A binder for this site on a clostridial ribbon-helix-helix CopG domain protein had two kinds of chemistry to satisfy. The target's strands displayed greasy tryptophan, valine and methionine side chains, while the helices beside them offered hydroxyls, positive charges and exposed backbone. Covering such a surface displaces water, whose hydrogen bonds are costly to lose. All structures and binding outcomes described here were computed, not measured.

Target sequence: MKKKNEIWTVVTPQMHRRLKEYAEQNKIAATRAKMIMYILYNFHPKELLEDYTFRTKEGKMINIKVSDAELSYIENLAKKHNVTISRLLRNMVYTYFYTLDKGEIVSDLTDVNGEKV

Starting binder, 76 residues: NEDAAERERERKRLIARLKRLKAKGIITEDYFEMLDIALDQADDERFARYRELIRAGLGPEELAILRREFAELSEQ

A model of the two together, with the target as the first chain:
């Protein structure tokens, strides 16, 4: 499908590095944009956490090219969590790594019972 | 110092204009948020370009330029 749409976010410099490093170490994705798309499609938290210490002025921008179908999925997900797309992307990344660091994620596609997707 | 104060005053005027463009439906909340951040982060050259595009009213041509600019920033 043609990727004729663009969406954007900013993340901390630390998270900007971590997205690339984690994706490479685990052979998930070649780019930060693809790693974010992986998270959006495979990680389904009940609620989004927000890093209230983050100042977006100090952040690193990530541009993501998406298809119409991908944009529709992302718009619906942002509506579900009652946030803008930029905040959805940032908070999904934050929540993903926060949850991973707490040892709560075994698979991003499992339900709370630990079943793989 | 005096230049920084002038730039901050101009940024606030541009933010007020962006809020009006959002209220008219010309830009989305998502675009407003990204432009707000971009104005905060911009060097003098980028700030001047964003100012020109915002003052022009962010029609389709100006939005296309901004999309290209943000793609370039992401590649850095």
């Amino acid at each position: 499908m043609k990727k004729k749409n663009e969406i954007w976010t900013v993340v901390t410099p630390q998270m900007h590095r971590r997205l690339k490093e984690y994706a490479e170490q685990n052979k998930i994705a070649a780019t930060r944009a693809k790693m974010i798309m992986y998270i959006l499609y495979n990680f389904h938290p009940k609620e989004l956490l927000e890093d209230y210490t983050f100042r977006t002025k100090e952040g690193k921008m990530i541009n993501i090219k998406v298809s119409d179908a991908e944009l529709s999925y992302i718009e619906n997900l942002a509506k579900k969590h009652n946030v803008t797309i930029s905040r959805l992307l940032r908070n999904m990344v934050y929540t993903y790594f926060y949850t991973l660091d707490k040892g709560e994620i075994v698979s991003d596609l499992t339900d709370v019972n630990g079943e793989k997707v | 110092n005096e230049d920084a104060a002038e730039r901050e005053r101009e940024r606030k005027r541009l933010i007020a204009r962006l809020k009006r463009l959002k209220a008219k439906g010309i830009i989305t909340e998502d675009y407003f948020e990204m432009l707000d951040i971009a104005l905060d982060q911009a060097d003098d050259e980028r700030f001047a370009r964003y100012r020109e595009l915002i003052r022009a009213g962010l029609g389709p041509e100006e939005l296309a330029i901004l999309r290209r600019e943000f793609a370039e920033l992401s590649e850095q």

The binder met the target with its second and fourth helices. Each step made replacements in the reference, the best design up to that point.

## Step 1: Positions 35, 36 and 74

The opening step changed leucine 35 to isoleucine, aspartate 36 to glutamate and serine 74 to alanine. Only Ser74 had steady contacts, touching target Ile62 and Asn63 and hydrogen bonding to the latter's backbone. The variant was predicted to bind better and became the reference. Ala74 lost the bond but added target Met61, so a small nonpolar group may have suited this strand, though its contribution was not isolated.

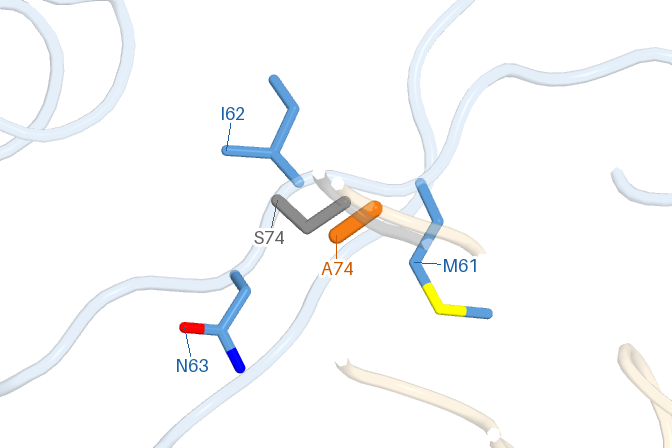
Serine 74 (gray, old) to alanine (orange, new), with target Met61, Ile62 and Asn63 in blue. The close-ups each come from a single predicted structure, whose polar contacts are dashed; a bond that most other predictions lack is treated as absent in the text.

## Step 2: Positions 29, 30 and 37

Helix 2 took glutamate 29 to histidine, aspartate 30 to tryptophan and isoleucine 37 to serine. On the target, Glu29 had touched Thr84, Asp30 had bonded to Ile85's backbone, and Ile37 had covered Val10 and Thr56. The calculation strongly disfavored the set. No reliable pose emerged, perhaps because a polar anchor and a greasy contact vanished together.

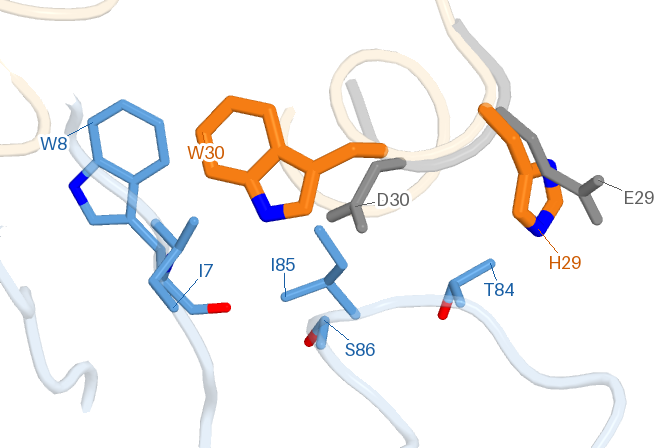
Aspartate 30 to tryptophan and glutamate 29 to histidine, overlaid on the earlier pose near target Trp8, Thr84 and Ile85.

## Step 3: Positions 30, 37 and 70

Next came aspartate 30 to glycine, isoleucine 37 to arginine and phenylalanine 70 to tryptophan. The first two had met target Ile85, Val10 and Thr56, while Phe70 lay against target Trp8 and Met61. Predicted binding was far worse, and the binder could not be placed confidently. A positive charge near the target's arginines was one possible cause.

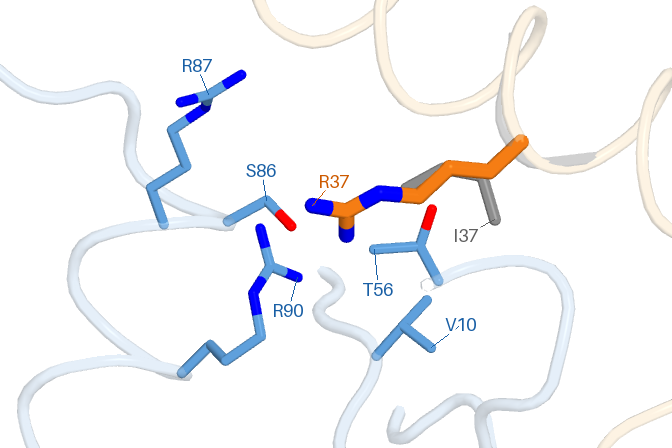
Isoleucine 37 to arginine, overlaid on the earlier pose near target Val10, Thr56, Arg87 and Arg90.

## Step 4: Position 40

A single replacement, aspartate 40 to histidine, altered a residue resting against target Lys57. It was predicted to impair binding and was dropped. Losing an acid beside a lysine may have mattered in this background, but the pose was too uncertain to tell.

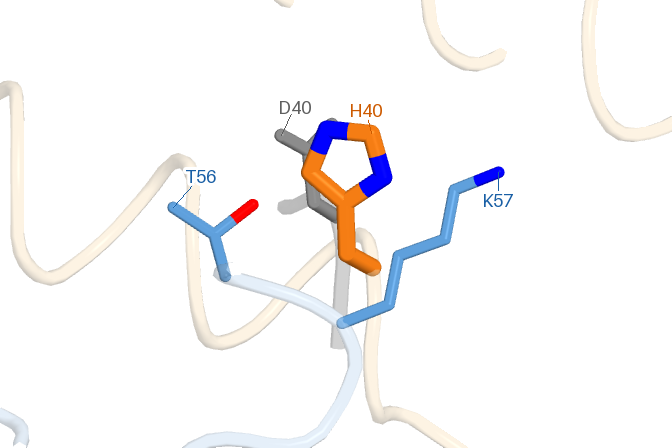
Aspartate 40 to histidine, beside target Thr56 and Lys57.

## Step 5: Positions 31, 67 and 75

This step combined tyrosine 31 to methionine, arginine 67 to lysine and glutamate 75 to alanine. Only Arg67 had a steady partner in the reference, target Trp8. The combination outperformed in silico and was carried forward. Lys67 stayed on that ring, Met31 grazed it, and binder Asp40 gained a hydrogen bond to target Lys57's backbone. Any of these might have helped.

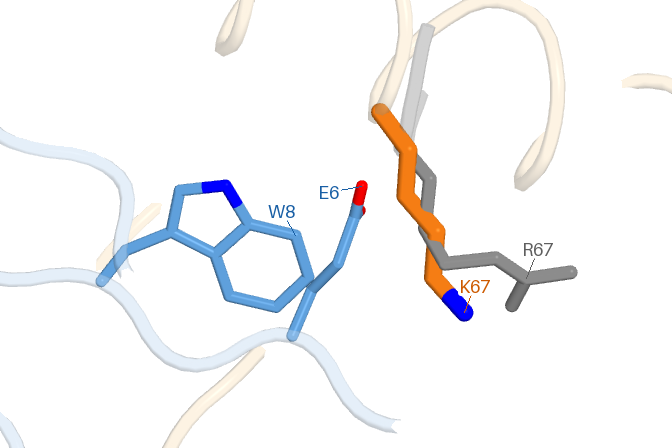
Arginine 67 to lysine, beside target Glu6 and Trp8.

## Step 6: Positions 30, 41 and 73

The replacements were aspartate 30 to serine, glutamine 41 to histidine and leucine 73 to alanine. Asp30 had bonded to the target backbone at Ile85, and Gln41 at Thr56 and Gly59, while Leu73 touched target Met61. The variant was expected to be a much weaker binder. It found no dependable pose, possibly because backbone hydrogen bonds demand precise side-chain reach.

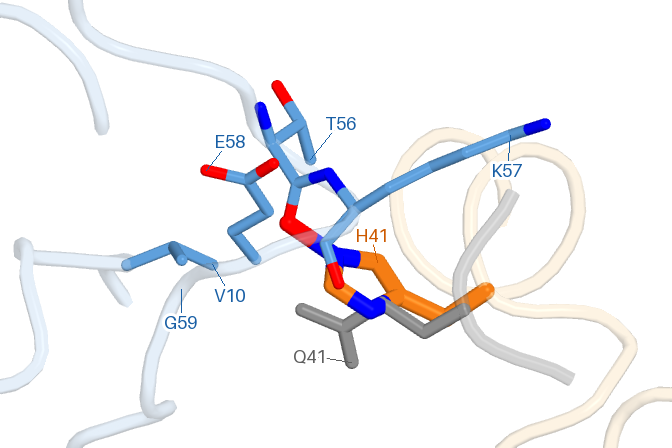
Glutamine 41 to histidine, near target Thr56, Lys57 and Gly59.

## Step 7: Position 73

Changing leucine 73 to arginine put a charge where helix 4 had touched target Met61. This alone was predicted to impair binding severely. Without a trustworthy pose, the cause stayed open, though this reference may have depended on the leucine's packing.

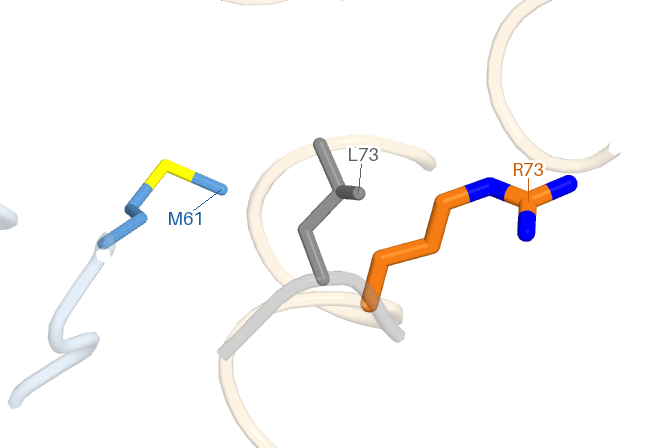
Leucine 73 to arginine, beside target Met61.

## Step 8: Positions 38, 40 and 54

Here alanine 38 to leucine and isoleucine 54 to valine accompanied aspartate 40 to histidine. Only Asp40 had steadily engaged the target, bonding to Thr56 and the backbone of Lys57. The calculation favored the trio, making it the reference.

His40 rested on target Thr56, and Leu38 brushed target Met61. Packing shifted elsewhere: binder Phe70 gained target Val10, while binder Met34 lost target Val10 and Met61. Since histidine alone had underperformed in step 4, its effect probably depended on the surrounding sequence.

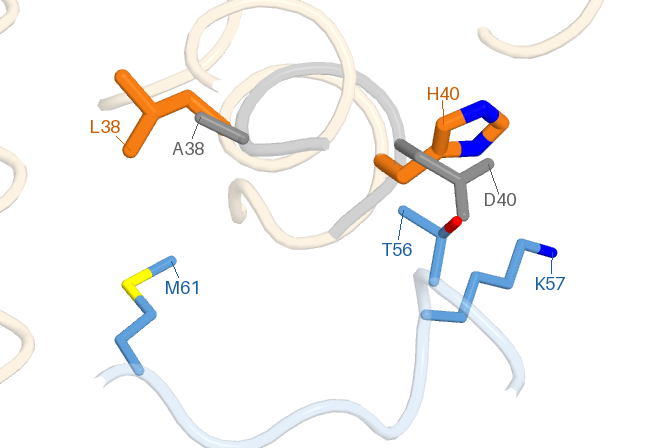
Aspartate 40 to histidine and alanine 38 to leucine, with target Thr56, Lys57 and Met61.

## Step 9: Positions 29, 30 and 73

This variant carried glutamate 29 to tyrosine, aspartate 30 to serine and leucine 73 to tyrosine. Glu29 had touched target Thr84, Asp30 had skimmed that region, and Leu73 had met target Met61. It underperformed badly in silico, with no clear placement. Removing two acids near target Arg87 was a plausible contributor.

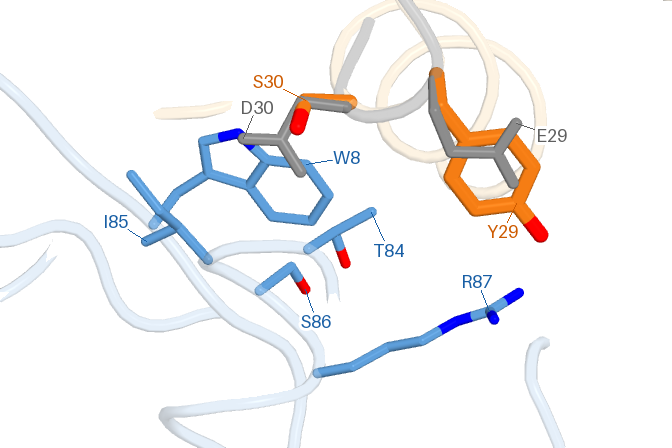
Aspartate 30 to serine and glutamate 29 to tyrosine, overlaid on the earlier pose near target Thr84, Ser86 and Arg87.

## Step 10: Positions 34, 70 and 73

Three greasy residues changed: methionine 34 to threonine, phenylalanine 70 to isoleucine and leucine 73 to methionine. Together they had covered target Trp8, Val10 and Met61. The design was predicted to bind far worse and lacked a convincing pose. Shorter, branched side chains at 34 and 70 may have left the strands poorly covered.

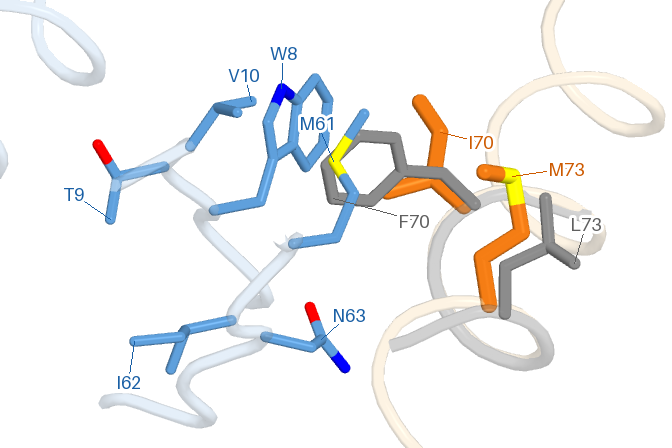
Phenylalanine 70 to isoleucine and leucine 73 to methionine, with target Trp8, Val10 and Met61.

## Step 11: Positions 29, 33 and 70

Glutamate 29 to aspartate came with glutamate 33 to tryptophan and phenylalanine 70 to tyrosine. Both glutamates had touched target Thr84, Glu33 had paired with target Arg87, and Phe70 had spanned the greasy patch. The set was heavily disfavored by the calculation. Its pose was unresolved, but a lost salt bridge or buried hydroxyl could have been costly.

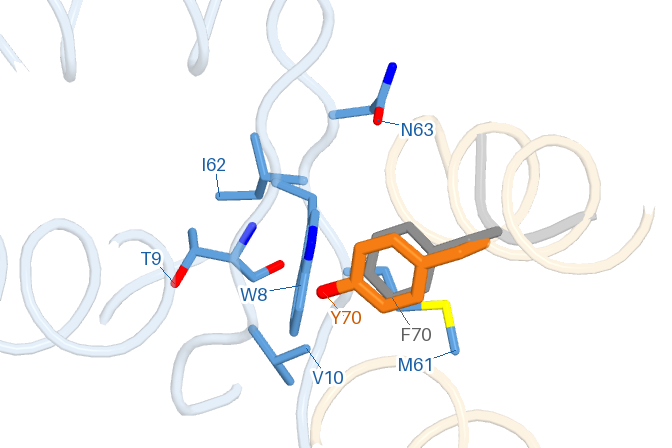
Phenylalanine 70 to tyrosine, overlaid on the earlier pose near target Trp8, Val10 and Met61.

## Step 12: Positions 36, 40 and 74

The next set was glutamate 36 to tyrosine, histidine 40 to valine and alanine 74 to glutamate. Glu36 had no steady partner, His40 touched target Thr56, and Ala74 faced target Met61 through Asn63. A much weaker binder was expected. No firm pose formed, and glutamate may have been too large or polar against the strand.

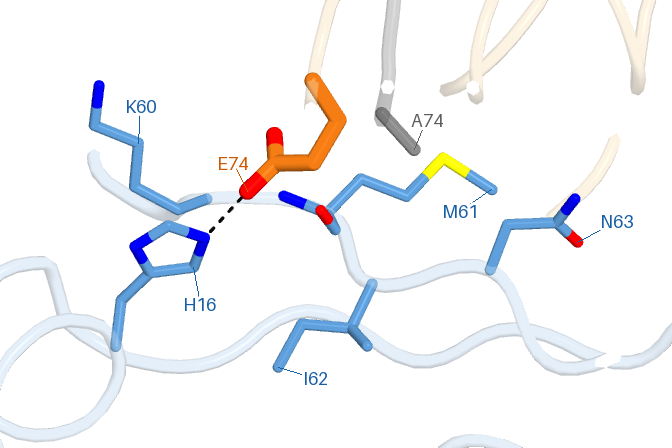
Alanine 74 to glutamate, near target Met61, Ile62 and Asn63.

## Step 13: Position 37

Changing isoleucine 37 to valine trimmed one carbon from a side chain touching target Trp8, Val10 and Thr56. It was predicted to improve binding greatly and entered the reference.

Val37 kept target Val10 and Thr56 and exchanged Trp8 for Met61. Binder Asp30 gained hydrogen bonds to target Trp8 and Thr84, while binder Glu33 released both residues. In this background, the smaller side chain apparently let helix 2 settle differently.

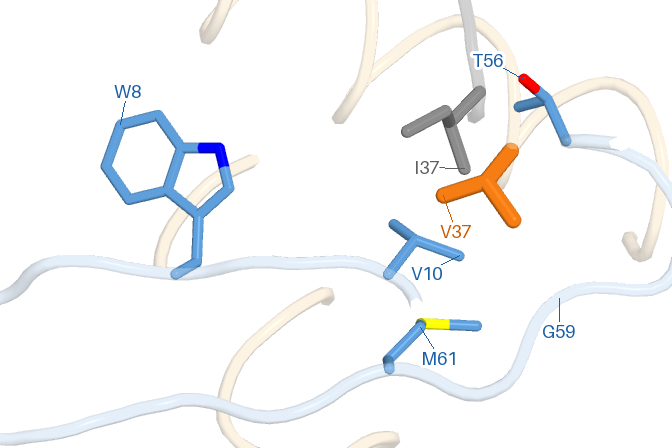
Isoleucine 37 to valine, among target Trp8, Val10, Thr56 and Met61.

## Step 14: Position 73 again

Leucine 73 to arginine returned, with the leucine still against target Met61. Predicted binding was about unchanged, so the reference stayed. Arg73 kept that contact, presumably through its hydrocarbon stem. The contrast with step 7 suggested that the remodelled interface was more tolerant here.

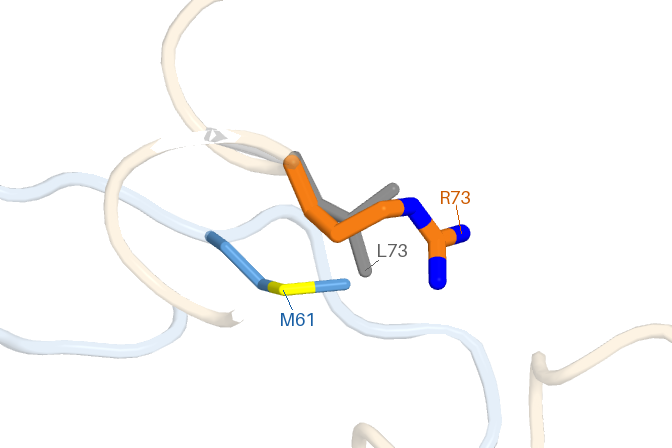
Leucine 73 to arginine, next to target Met61.

## Step 15: Positions 29, 41 and 70

This step made glutamate 29 to valine, glutamine 41 to methionine and phenylalanine 70 to isoleucine replacements. On the target, Glu29 had paired with Arg87, Gln41 had bonded to the Lys57 and Gly59 backbone, and Phe70 had covered the strands. The variant was predicted to bind far worse. Met41 found target Met61, but the salt bridge and those bonds disappeared, and Ile70 missed target Val10 and Asn63. The losses probably added up.

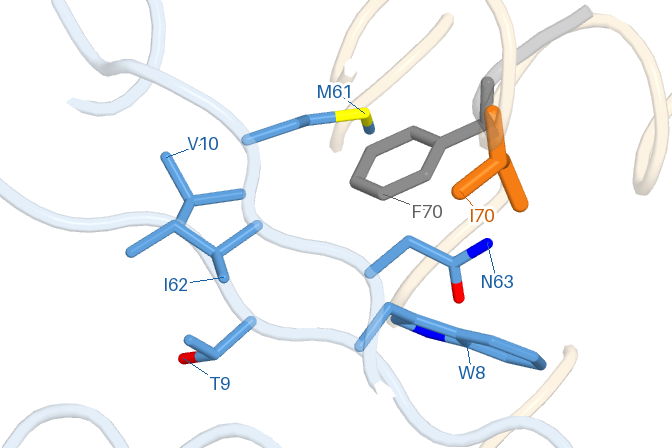
Phenylalanine 70 to isoleucine, with target Trp8, Val10, Met61 and Asn63.

## Step 16: Positions 31, 37 and 74

Three starting residues returned: methionine 31 to tyrosine, valine 37 to isoleucine and alanine 74 to serine. The outgoing residues had touched target Trp8, Val10, Thr56, Met61 and Ile62. The variant roughly matched the reference in silico and was not adopted. Most contacts persisted, although Ile37 traded target Thr56 for Gly59. Valine's earlier advantage thus seemed to depend on context.

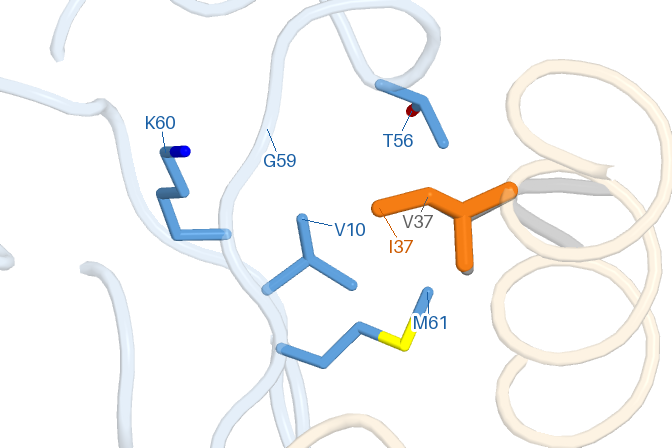
Valine 37 to isoleucine, near target Val10, Thr56, Gly59 and Met61.

## Step 17: Positions 18, 49 and 73

Leucine 18 to alanine and arginine 49 to histidine, neither at a steady contact, joined leucine 73 to arginine beside target Met61. The calculation strongly disfavored them. Arg73 now only grazed target Asn5, Glu6, Leu71 and Glu75, and binder Glu29 lost its salt bridge. Since Arg73 alone had been neutral in this reference, the replacements in helices 1 and 3 may have disturbed the fold.

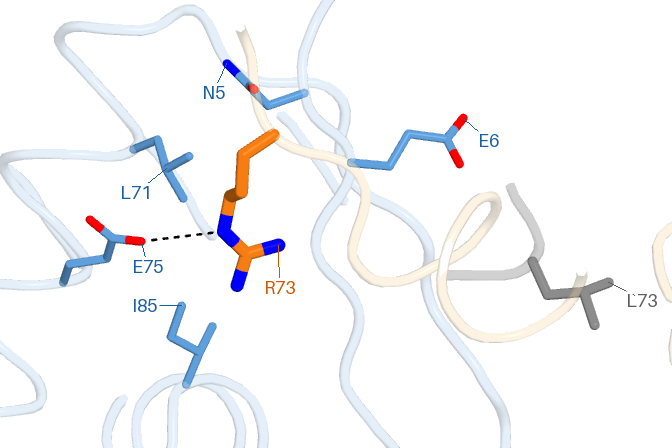
Leucine 73 to arginine, with the old binder overlaid on the new pose near target Asn5, Glu6, Leu71 and Glu75.

## Step 18: Positions 30, 37 and 41

Helix 2 received aspartate 30 to isoleucine, valine 37 to leucine and glutamine 41 to aspartate. Asp30 had bonded to target Trp8 and Thr84 through Ser86, Val37 had occupied the greasy patch, and Gln41 had held target backbone. Predicted binding fell sharply, leaving no credible pose. Isoleucine's inability to form side-chain hydrogen bonds likely contributed.

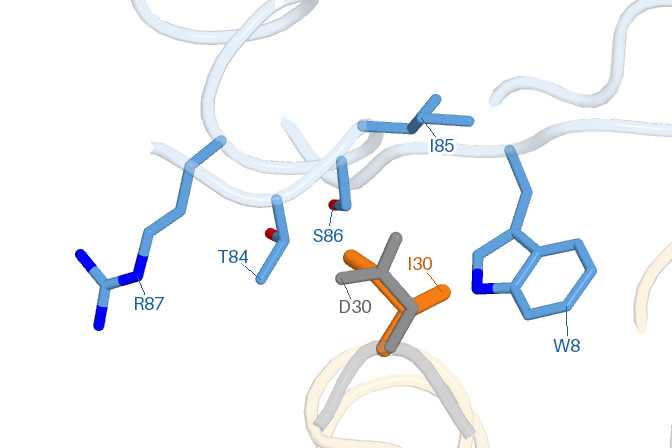
Aspartate 30 to isoleucine, overlaid on the earlier pose near target Trp8, Thr84, Ile85 and Ser86.

## Step 19: Positions 38, 71 and 74

Leucine 38 to isoleucine, alanine 71 to asparagine and alanine 74 to methionine altered residues lining target Met61, Ile62 and Asn63. The result was expected to be a far weaker binder. Its placement was uncertain, but larger groups could have pushed helix 4 off the strand.

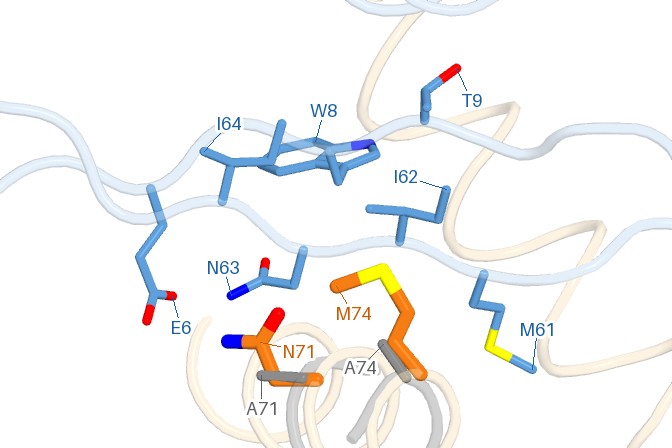
Alanine 74 to methionine and alanine 71 to asparagine, overlaid on the earlier pose near target Met61, Ile62 and Asn63.

## What the predictions favored

The best design came from step 13, retained the replacements of steps 1, 5 and 8, and was predicted to bind far better than the start, in a confidently modelled pose.

Final sequence: NEDAAERERERKRLIARLKRLKAKGIITEDMFEMIEVLLHQADDERFARYRELVRAGLGPEELAILKREFAELAAQ

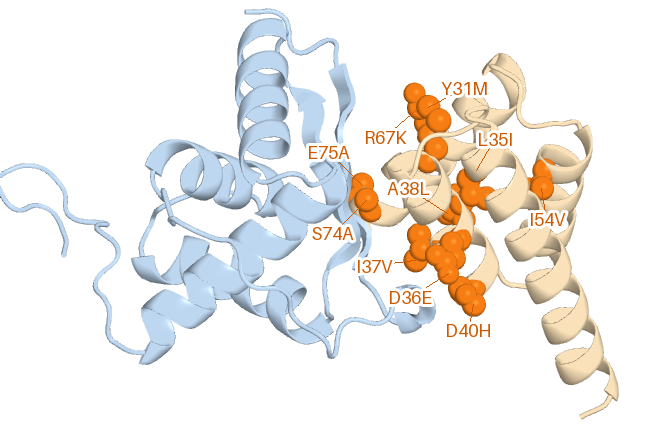
The final complex, with the target pale blue, the binder pale orange and side chains differing from the start as orange spheres.

The predictions favored a nonpolar center over target Trp8, Val10 and Met61, supplied by binder Met34, Leu38, Phe70 and a compact Val37. Small residues at 71 and 74 suited the adjoining strand, and leucine was more dependable than arginine at 73.

Around that center, they favored polar anchors: binder Asp30 at target Thr84 through Ser86, binder Glu29 and Glu33 opposite target Arg87 and Arg90, and binder Gln41 on the backbone of target Lys57 and Gly59. They argued against removing those anchors, replacing Phe70 or adding bulk at 71 and 74, although those warnings all came from combined replacements.